Fitting a helical minibinder to a gp53-like domain

A protein surface that mixes aromatic rings, charged side chains and exposed backbone poses a chemical problem: a binder must cover the nonpolar parts while compensating the polar groups for the water they lose. One such surface, formed by strands and loops of the gp53-like domain-containing protein from Escherichia coli, was the target for a 64-residue minibinder. All structures and changes in binding described here were computed by a model, and none was measured.

Target sequence: MELIFLMYQPTRNALQLGTAATRDVGADNASKLLDLDSFRSMMSGNGYIYIPCIATTGNPVKLMLQWGTVATQKGADAGYALPFAFPYAGLFATGNRGTSGYNAAMNVRIASRTHISIQNWSPSGEGTEDCCFIALGY

Starting binder sequence: DDVVREIIRDGVDIIKDLKKQKRASREQIEAIIRNTIDTIEEVTGSTTPTTITALLEEVEEVLQ

Here is the predicted structure of the unmutated complex.
Amino acid sequence: MELIFLMYQPTRNALQLGTAATRDVGADNASKLLDLDSFRSMMSGNGYIYIPCIATTGNPVKLMLQWGTVATQKGADAGYALPFAFPYAGLFATGNRGTSGYNAAMNVRIASRTHISIQNWSPSGEGTEDCCFIALGY
Amino acid sequence: DDVVREIIRDGVDIIKDLKKQKRASREQIEAIIRNTIDTIEEVTGSTTPTTITALLEEVEEVLQ
């Protein structure tokens, strides 16, 4: 009895299945189904996830969300490497001081597909302060 | 290809910078390598064994 439901086209019609049963798998075309391989990720202190999307142009694109900690120079406004390069561009970044104690302002923004800029408002001095960040790009 | 060389350089430079900060774990380095290869394929449409070998050789030099 269960094997009858595995007959391909007539069984799909009898079960009122949508077009999903005949679509290819992949993230490179809007008509394809996604699978877990489309959502590559690294779940670590410096990590990322790719999120497959369709742009307003109708073209497939992957949003990359990445996060981590950067050791920033006290009292400086400088560029720091992201733990991962965005394939095309950075869009947005935010972050805060990543250690307890005084709340020093961290001005965080995208500099390029490989760097963020961080102004560390801590007083100048030896050593660094951690800035925890989240960055979006593609 | 100039685009491929630039992508490789960017990935290798990130590994180099993380190593200077003593924040380059094996897991992080492997993830950067994968992301670099995926970026080459996304931007140029393909990757080759020669390209992958070139990337791995540059990473090995940085890790020495």
């Amino acid at each position: 009895m269960e094997l009858i439901f595995l007959m391909y086209q007539p069984t799909r019609n009898a079960l009122q299945l949508g077009t999903a049963a005949t679509r290819d798998v992949g993230a490179d075309n809007a008509s394809k189904l996604l699978d877990l391989d489309s959502f590559r990720s690294m779940m670590s202190g410096n990590g990322y996830i790719y999120i497959p999307c369709i742009a307003t142009t109708g073209n497939p694109v992957k949003l990359m969300l990445q996060w981590g900690t950067v050791a920033t120079q006290k009292g400086a406004d400088a560029g720091y490497a992201l733990p991962f390069a965005f394939p095309y561009a950075g869009l947005f970044a935010t972050g805060n001081r990543g250690t307890s104690g005084y709340n020093a302002a961290m001005n965080v923004r995208i500099a390029s597909r490989t760097h963020i800029s961080i102004q560390n408002w801590s007083p100048s001095g030896e050593g660094t302060e951690d800035c925890c960040f989240i960055a979006l790009g593609y | 290809d100039d685009v491929v060389r630039e992508i490789i350089r960017d990935g290798v430079d990130i590994i180099k910078d993380l190593k200077k900060q003593k924040r380059a774990s094996r897991e992080q380095i492997e993830a950067i390598i994968r992301n670099t290869i995926d970026t080459i394929e996304e931007v140029t449409g393909s990757t080759t064994p020669t390209t992958i070998t070139a990337l791995l050789e540059e990473v090995e030099e940085v890790l020495q």

At the start, helix 1 of the binder paired D10 with the target's R113 and laid I14 on the target's P83, F84 and A85. The binder's R23 reached over from a loop, and helix 2 ran across the target's M42, F84, Y50, P87 and Y88. Each trial made replacements in the running best, which was initially this design.

Trial 1 combined R to M at position 23 in the loop with Q to Y at position 28, T to L at position 39 and E to F at position 42 in helix 2. The prediction was a worse binder. The original residues had supplied hydrogen bonds to the target's T69, P83 and Y88 and a salt bridge to its D130. The variant could not be placed reliably, so its contacts were unknown, and it was discarded.

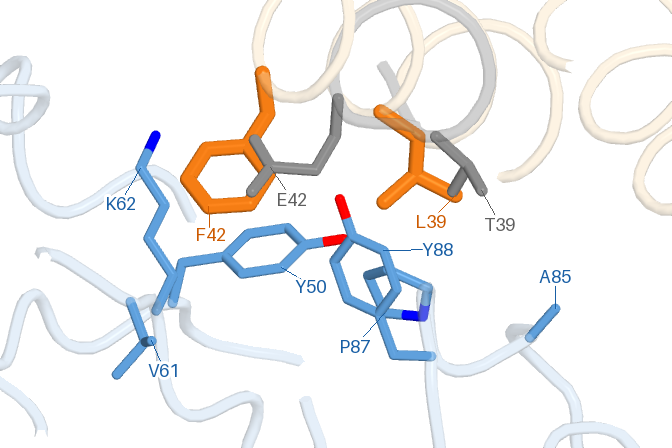
E to F at position 42 and T to L at position 39, with old side chains in gray, new ones in orange and target residues, including Y50, P87 and Y88, in blue. Throughout, dashed lines are the polar contacts of just the one model drawn; only those that persist from model to model count as bonds in the text.

Trial 2 changed D to E at position 10, R to K at position 23, N to T at position 35 and D to E at position 38. The predicted effect on affinity was detrimental. Every charge was conserved, but reach and shape were not, which may have mattered where the binder's N35 had hydrogen bonded to the target's Y50 and A85 backbone. With no dependable structure, the cause stayed open, and the starting design stood.

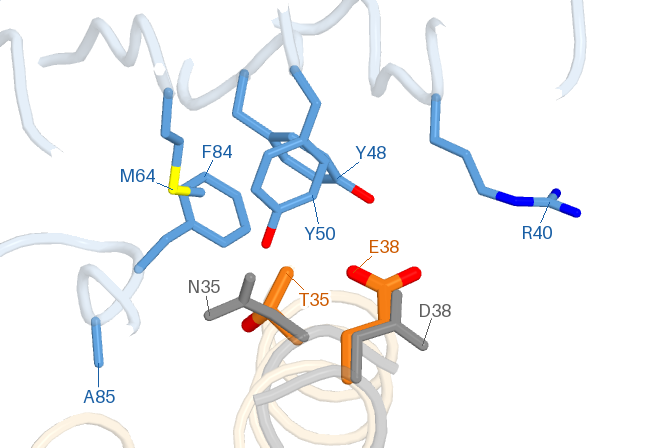
N to T at position 35 and D to E at position 38, near the target's R40, Y50, F84 and A85.

Trial 3 introduced D to F at position 17, Q to M at position 21, R to K at position 23 and E to F at position 42. Per the model, these probably impaired recognition of the target. The binder's D17 had rested on the target's A81, its Q21 had grazed A71, and its E42 had lain against Y88. How the variant would sit was uncertain, and it too was dropped.

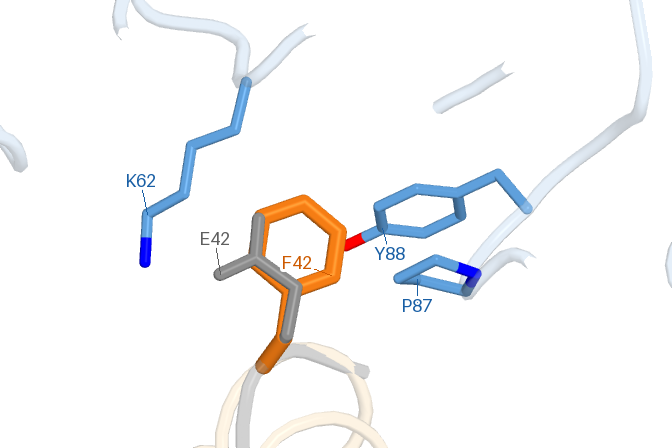
E to F at position 42, with the variant laid onto the earlier design's pose beside the target's K62, P87 and Y88.

Trial 4 changed N to H at position 35, in helix 2. Due to this replacement, the modelled interaction was greatly reinforced. Histidine gave up the hydrogen bond to the target's A85 backbone, but kept the bond to Y50 and the contact with F84 while adding packing against Y48 and M64. A flat ring that can also hydrogen bond plausibly suited this largely aromatic patch. Elsewhere, the binder's E6 gained a salt bridge to the target's R113, its D17 bonded to the target's H115, and its R34 no longer lay near the like charge of the target's R40. H35 was carried forward.

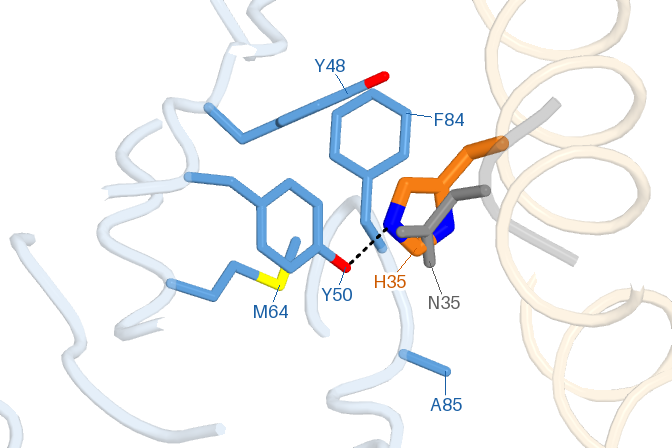
N to H at position 35, among the target's Y48, Y50, M64, F84 and A85.

Trial 5 changed I to N at position 32, one turn earlier in the same helix, and gave a far better predicted binder. Isoleucine had only packed against the target's F84. Asparagine did the same and also hydrogen bonded to the backbone of the target's P83. The likely benefit was a partner for a backbone carbonyl, which a hydrocarbon side chain cannot provide. N32 joined H35 in the running best.

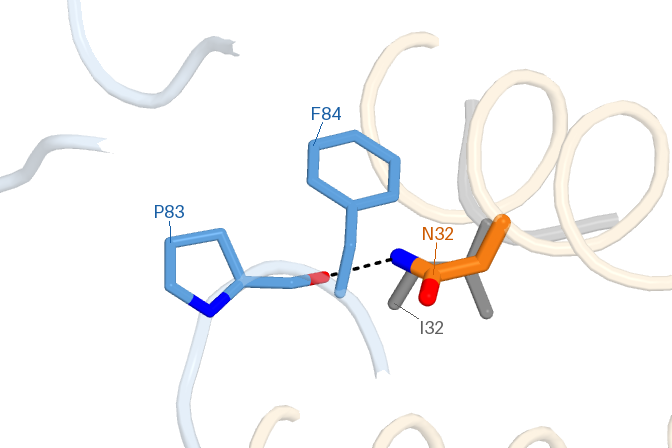
I to N at position 32, beside the target's P83 and F84.

Trial 6 combined E to D at position 6 and L to Y at position 18 in helix 1 with E to K at position 27 and Q to E at position 28 in helix 2. The computed effect on affinity was strongly detrimental. The binder's shorter D6 lost the salt bridge to the target's R113, and its E28, lacking glutamine's amide donor, lost the bond to the target's P83 backbone. The new Y18 bonded to that backbone, apparently without making up the difference. The set was rejected, with no single replacement to blame.

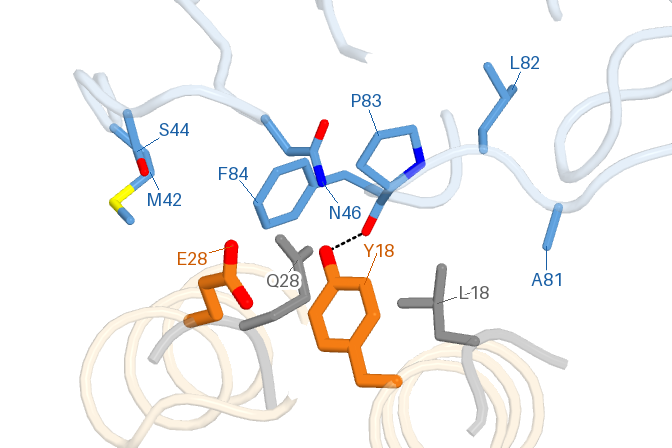
L to Y at position 18 and Q to E at position 28, near the target's S44, N46, A81 and P83.

Trial 7 changed only Q to F at position 28. Per the model, this probably impaired recognition severely. The ring lay against the target's P83 and F84 but could not reproduce glutamine's backbone hydrogen bond. The binder's D17 also lost its bond to the target's H115, and its R23 lost a bond it had by then formed to the target's A81 backbone. Extra nonpolar contact seemed a poor exchange for these polar links, and Q28 stayed.

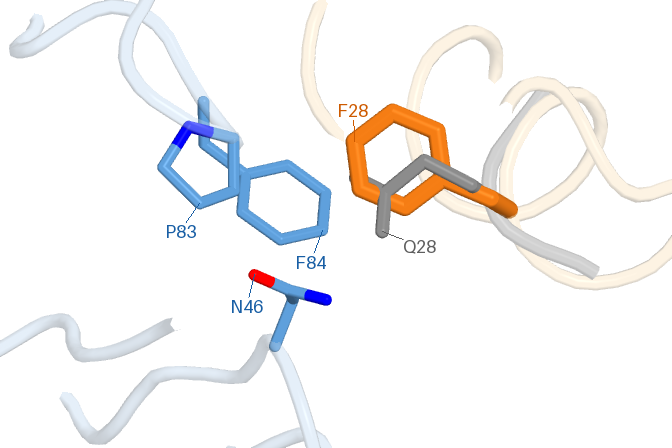
Q to F at position 28, beside the target's N46, P83 and F84.

Trial 8 changed D to W at position 17, in helix 1. With this replacement, the predicted interaction was undermined. Aspartate had hydrogen bonded to the target's H115, whereas tryptophan merely leaned on it. The small polar partner appeared to be worth more than the large ring, so D17 was retained.

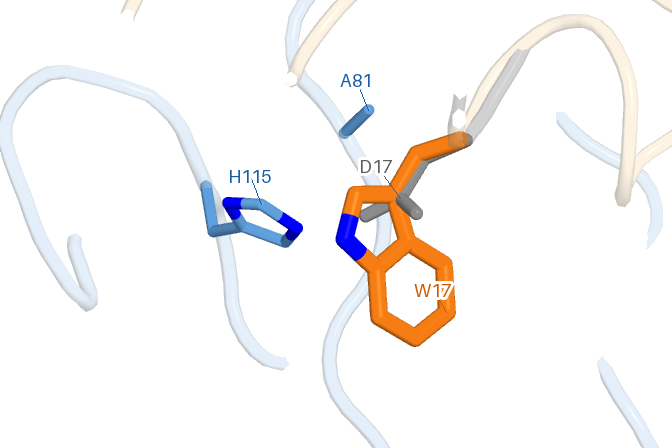
D to W at position 17, beside the target's A81 and H115.

Trial 9, A to G at position 31 in helix 2, was predicted to be a neutral change. Removing the methyl group left only slight contact with the target's M42 and F84, while the binder's E27 gained a hydrogen bond to the target's S44. Either the two effects offset each other or neither mattered much. The running best kept A31.

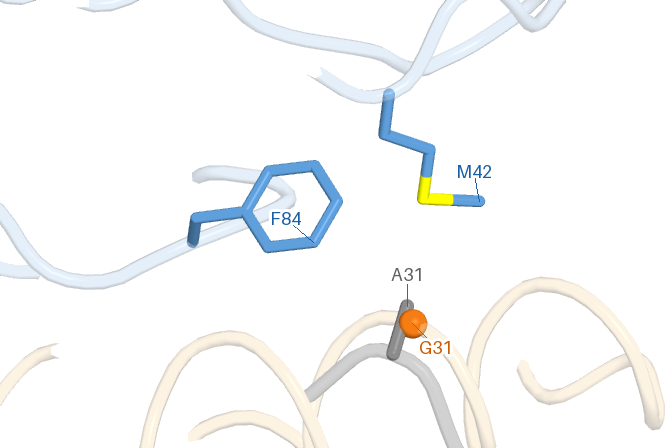
A to G at position 31, facing the target's M42 and F84.

Trial 10 brought together D to A at position 10, E to D at position 27, H to F at position 35 and E to K at position 42. The expected effect on affinity was highly detrimental. The binder's F35 still occupied the aromatic patch but could not hydrogen bond to the target's Y50. Its A10 lost the salt bridge to the target's R113, and its K42 put a positive charge against the target's K62, with which E42 had come to pair. Any of these might have contributed, and none was kept.

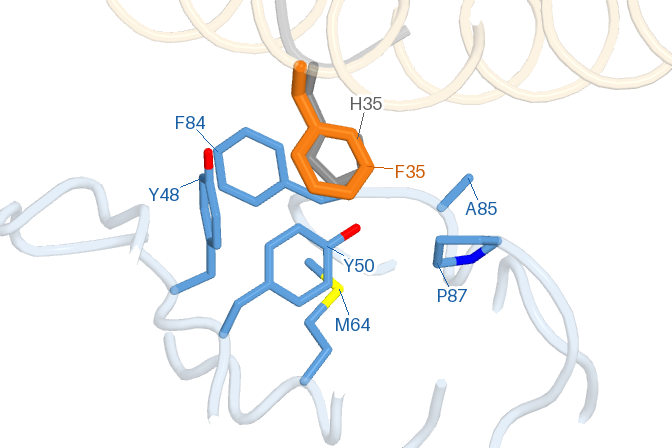
H to F at position 35, among the target's Y48, Y50, M64, F84 and P87.

Trial 11 changed R to G at position 23, in the loop. According to the model, recognition probably suffered. Arginine had lain on the target's V70 and bonded to its A81 backbone, while glycine made no lasting contact. The binder's Q21 also left the target's Y80, suggesting that R23 helped to seat the neighbouring residues. The replacement was dropped.

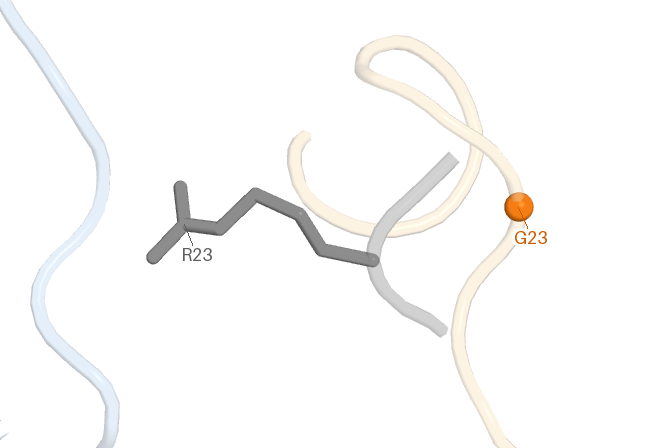
R to G at position 23, with the old binder laid onto the new pose and no target residue close enough to be drawn.

Trial 12 changed R to M at position 23. Owing to this replacement, the computed interaction was badly undermined. Methionine preserved the contact with the target's V70 but not the bond to its A81 backbone, so nonpolar length alone seemed insufficient. The binder's Q21 again left the target's Y80, and its E6 lost the salt bridge to R113. The contacts did not clearly explain why methionine cost more than glycine. R23 remained.

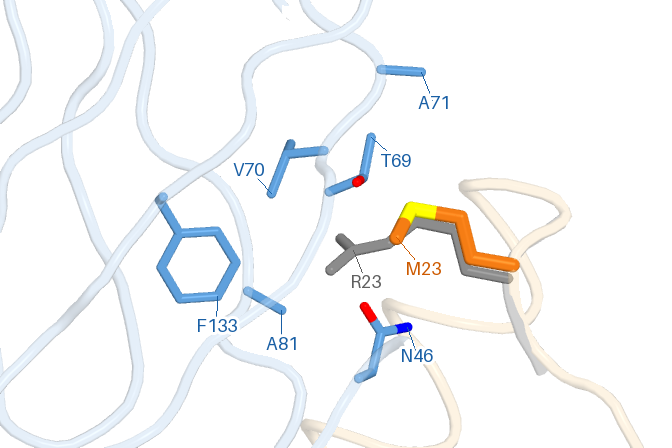
R to M at position 23, near the target's T69, V70, A71 and A81.

Trial 13, N to R at position 32, gave a far worse predicted binder. The compact asparagine had fitted against the target's F84 while bonding to its P83 backbone. Arginine can also donate hydrogen bonds, but its length and charge may have been hard to accommodate. No trustworthy complex emerged to confirm this, and N32 stayed.

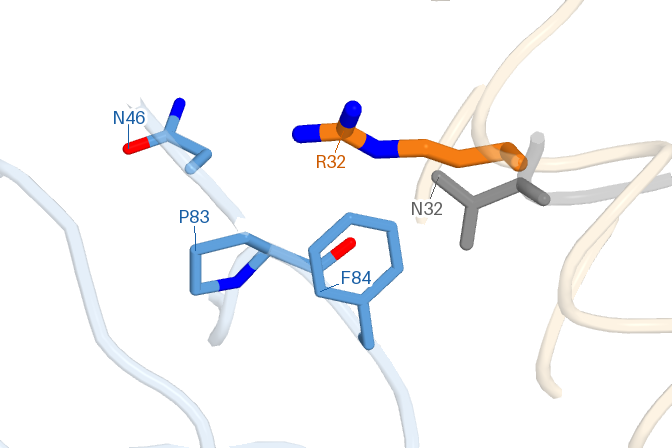
N to R at position 32, near the target's N46, P83 and F84.

Trial 14 changed V to F at position 43, in helix 2. No appreciable effect on affinity was expected from the model. Valine had touched the target's Y88, and phenylalanine extended the contact to P87. The wider footprint brought no evident return, so V43 was kept.

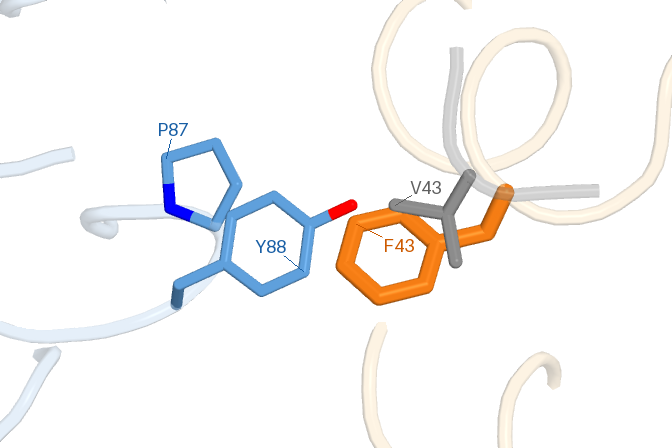
V to F at position 43, beside the target's P87 and Y88.

Trial 15 changed E to M at position 6, in helix 1. Per the model, this probably left recognition intact. Methionine still lay along the target's R113, although the salt bridge was gone. That charge pair may have been dispensable because the binder's D10 also paired with R113. The running best was unchanged.

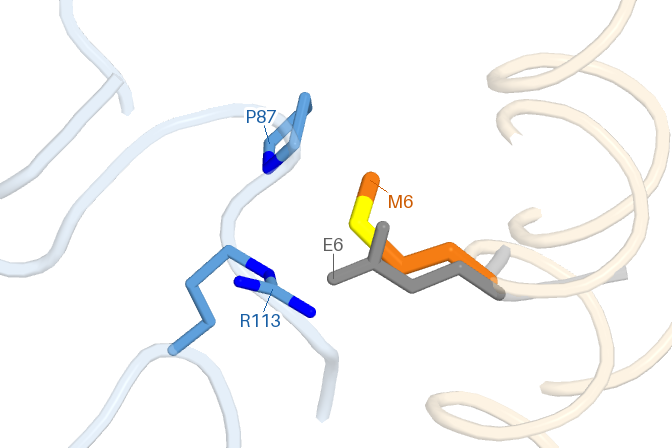
E to M at position 6, near the target's P87 and R113.

Trial 16 changed E to T at position 42, in helix 2. The modelled interaction was undisturbed by the replacement. Glutamate had formed a salt bridge with the target's K62, and threonine made no persistent contact at all. Salt bridges near solvent often yield little, since both charges are already well hydrated, and this one seemed to fit the pattern. E42 stayed in the running best.

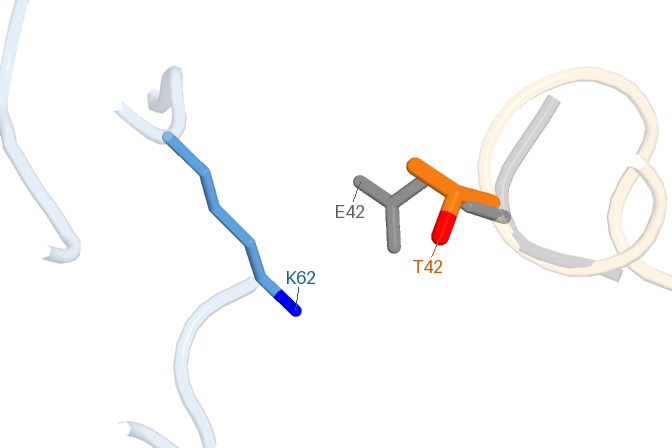
E to T at position 42, opposite the target's K62.

Trial 17, T to L at position 39 in helix 2, produced a worse predicted binder. Both side chains rested on the target's P87, so the contacts offered no explanation. Leucine may have been too bulky or too nonpolar for the spot, and it was not adopted.

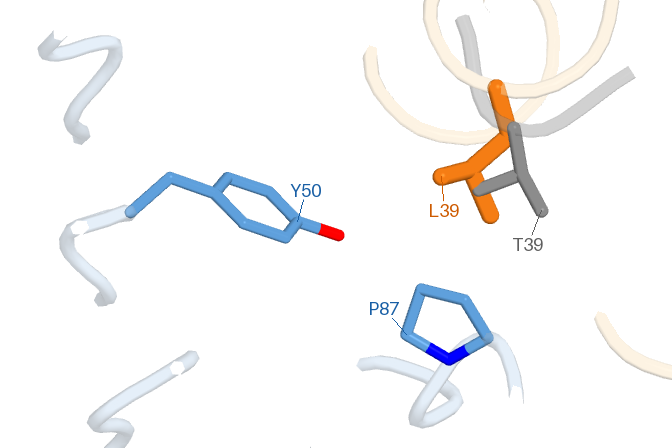
T to L at position 39, beside the target's Y50 and P87.

Trial 18 combined D to A at position 17, L to M at position 18, Q to N at position 28 and N to V at position 32. The predicted effect on affinity was unfavorable. The binder's A17 lost the hydrogen bond to the target's H115, and neither its N28 nor its V32 bonded to the target's P83 backbone. The new M18 packed against P83, but packing again seemed not to compensate for lost polar contacts. The variant was set aside.

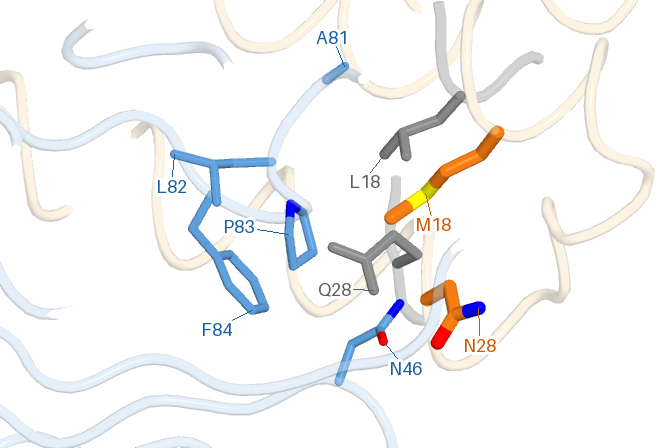
L to M at position 18 and Q to N at position 28, near the target's N46, A81, P83 and F84.

Trial 19 changed G to A at position 11, T to S at position 39, E to Y at position 42 and E to R at position 58. Per the model, together they probably enhanced recognition of the target. In place of the salt bridge to the target's K62, tyrosine spread over the target's Y50, V61, K62, P87 and Y88 and hydrogen bonded to the K62 backbone. The binder's S39 stayed on the target's P87, while A11 in helix 1 and R58 in helix 3 had no stable contact with the target. The tyrosine was the most visible explanation, but it was never tested alone, and alanine can steady a helix relative to glycine. All four replacements were carried forward.

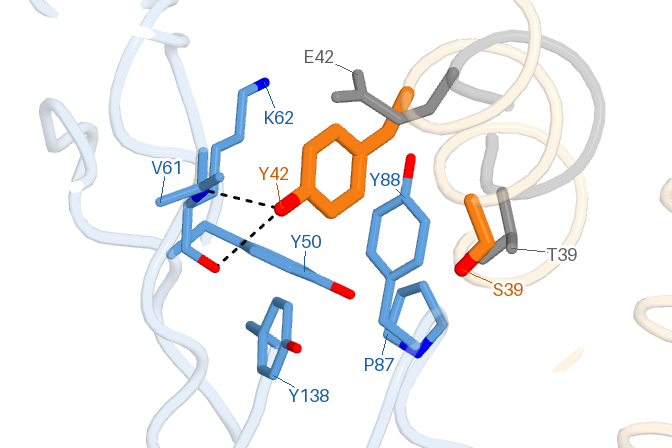
E to Y at position 42 and T to S at position 39, among the target's Y50, V61, K62, P87 and Y88.

This design was the best overall and was predicted to bind far better than the starting one, from which it differed by A11, N32, H35, S39, Y42 and R58.

Final binder sequence: DDVVREIIRDAVDIIKDLKKQKRASREQIEANIRHTIDSIEYVTGSTTPTTITALLERVEEVLQ

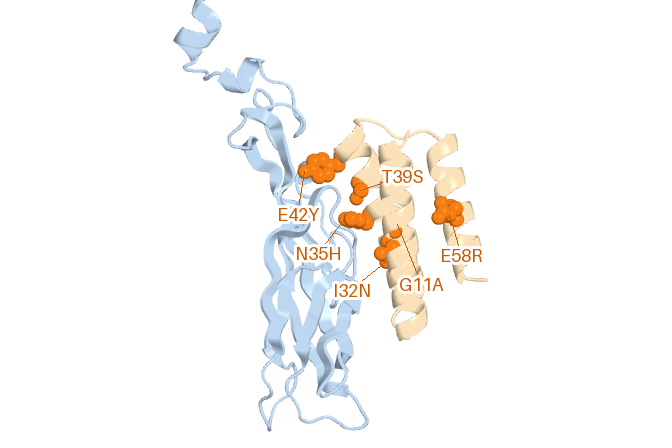
The whole final complex, with the target in pale blue, the binder in pale orange and the side chains that differ from the start as orange spheres.

The predictions favored a binder whose side chains packed and hydrogen bonded at once, with helix 2 carrying most of the interface. The clearest preferences were histidine at position 35, fitting among the target's Y48, M64 and F84 while bonding to Y50, and a small amide at position 32, bonding to the target's P83 backbone. The model also favored keeping glutamine at position 28 for that same backbone, arginine at position 23 for the target's V70 and A81, and aspartate at position 17 for its H115. Tyrosine at position 42 and serine at position 39 were supported only as part of a group. The binder's D10 and I14 supplied a salt bridge and nonpolar packing, though neither was tested alone, and positions 6, 31 and 43 tolerated the single replacements tried.

The predictions argued against trading the hydrogen bonds at positions 17, 23 and 28 for nonpolar contact, against a long charged side chain at position 32, and against leucine at position 39. On this surface they favored covering the nonpolar side chains while giving the nearby backbone a hydrogen-bonding partner.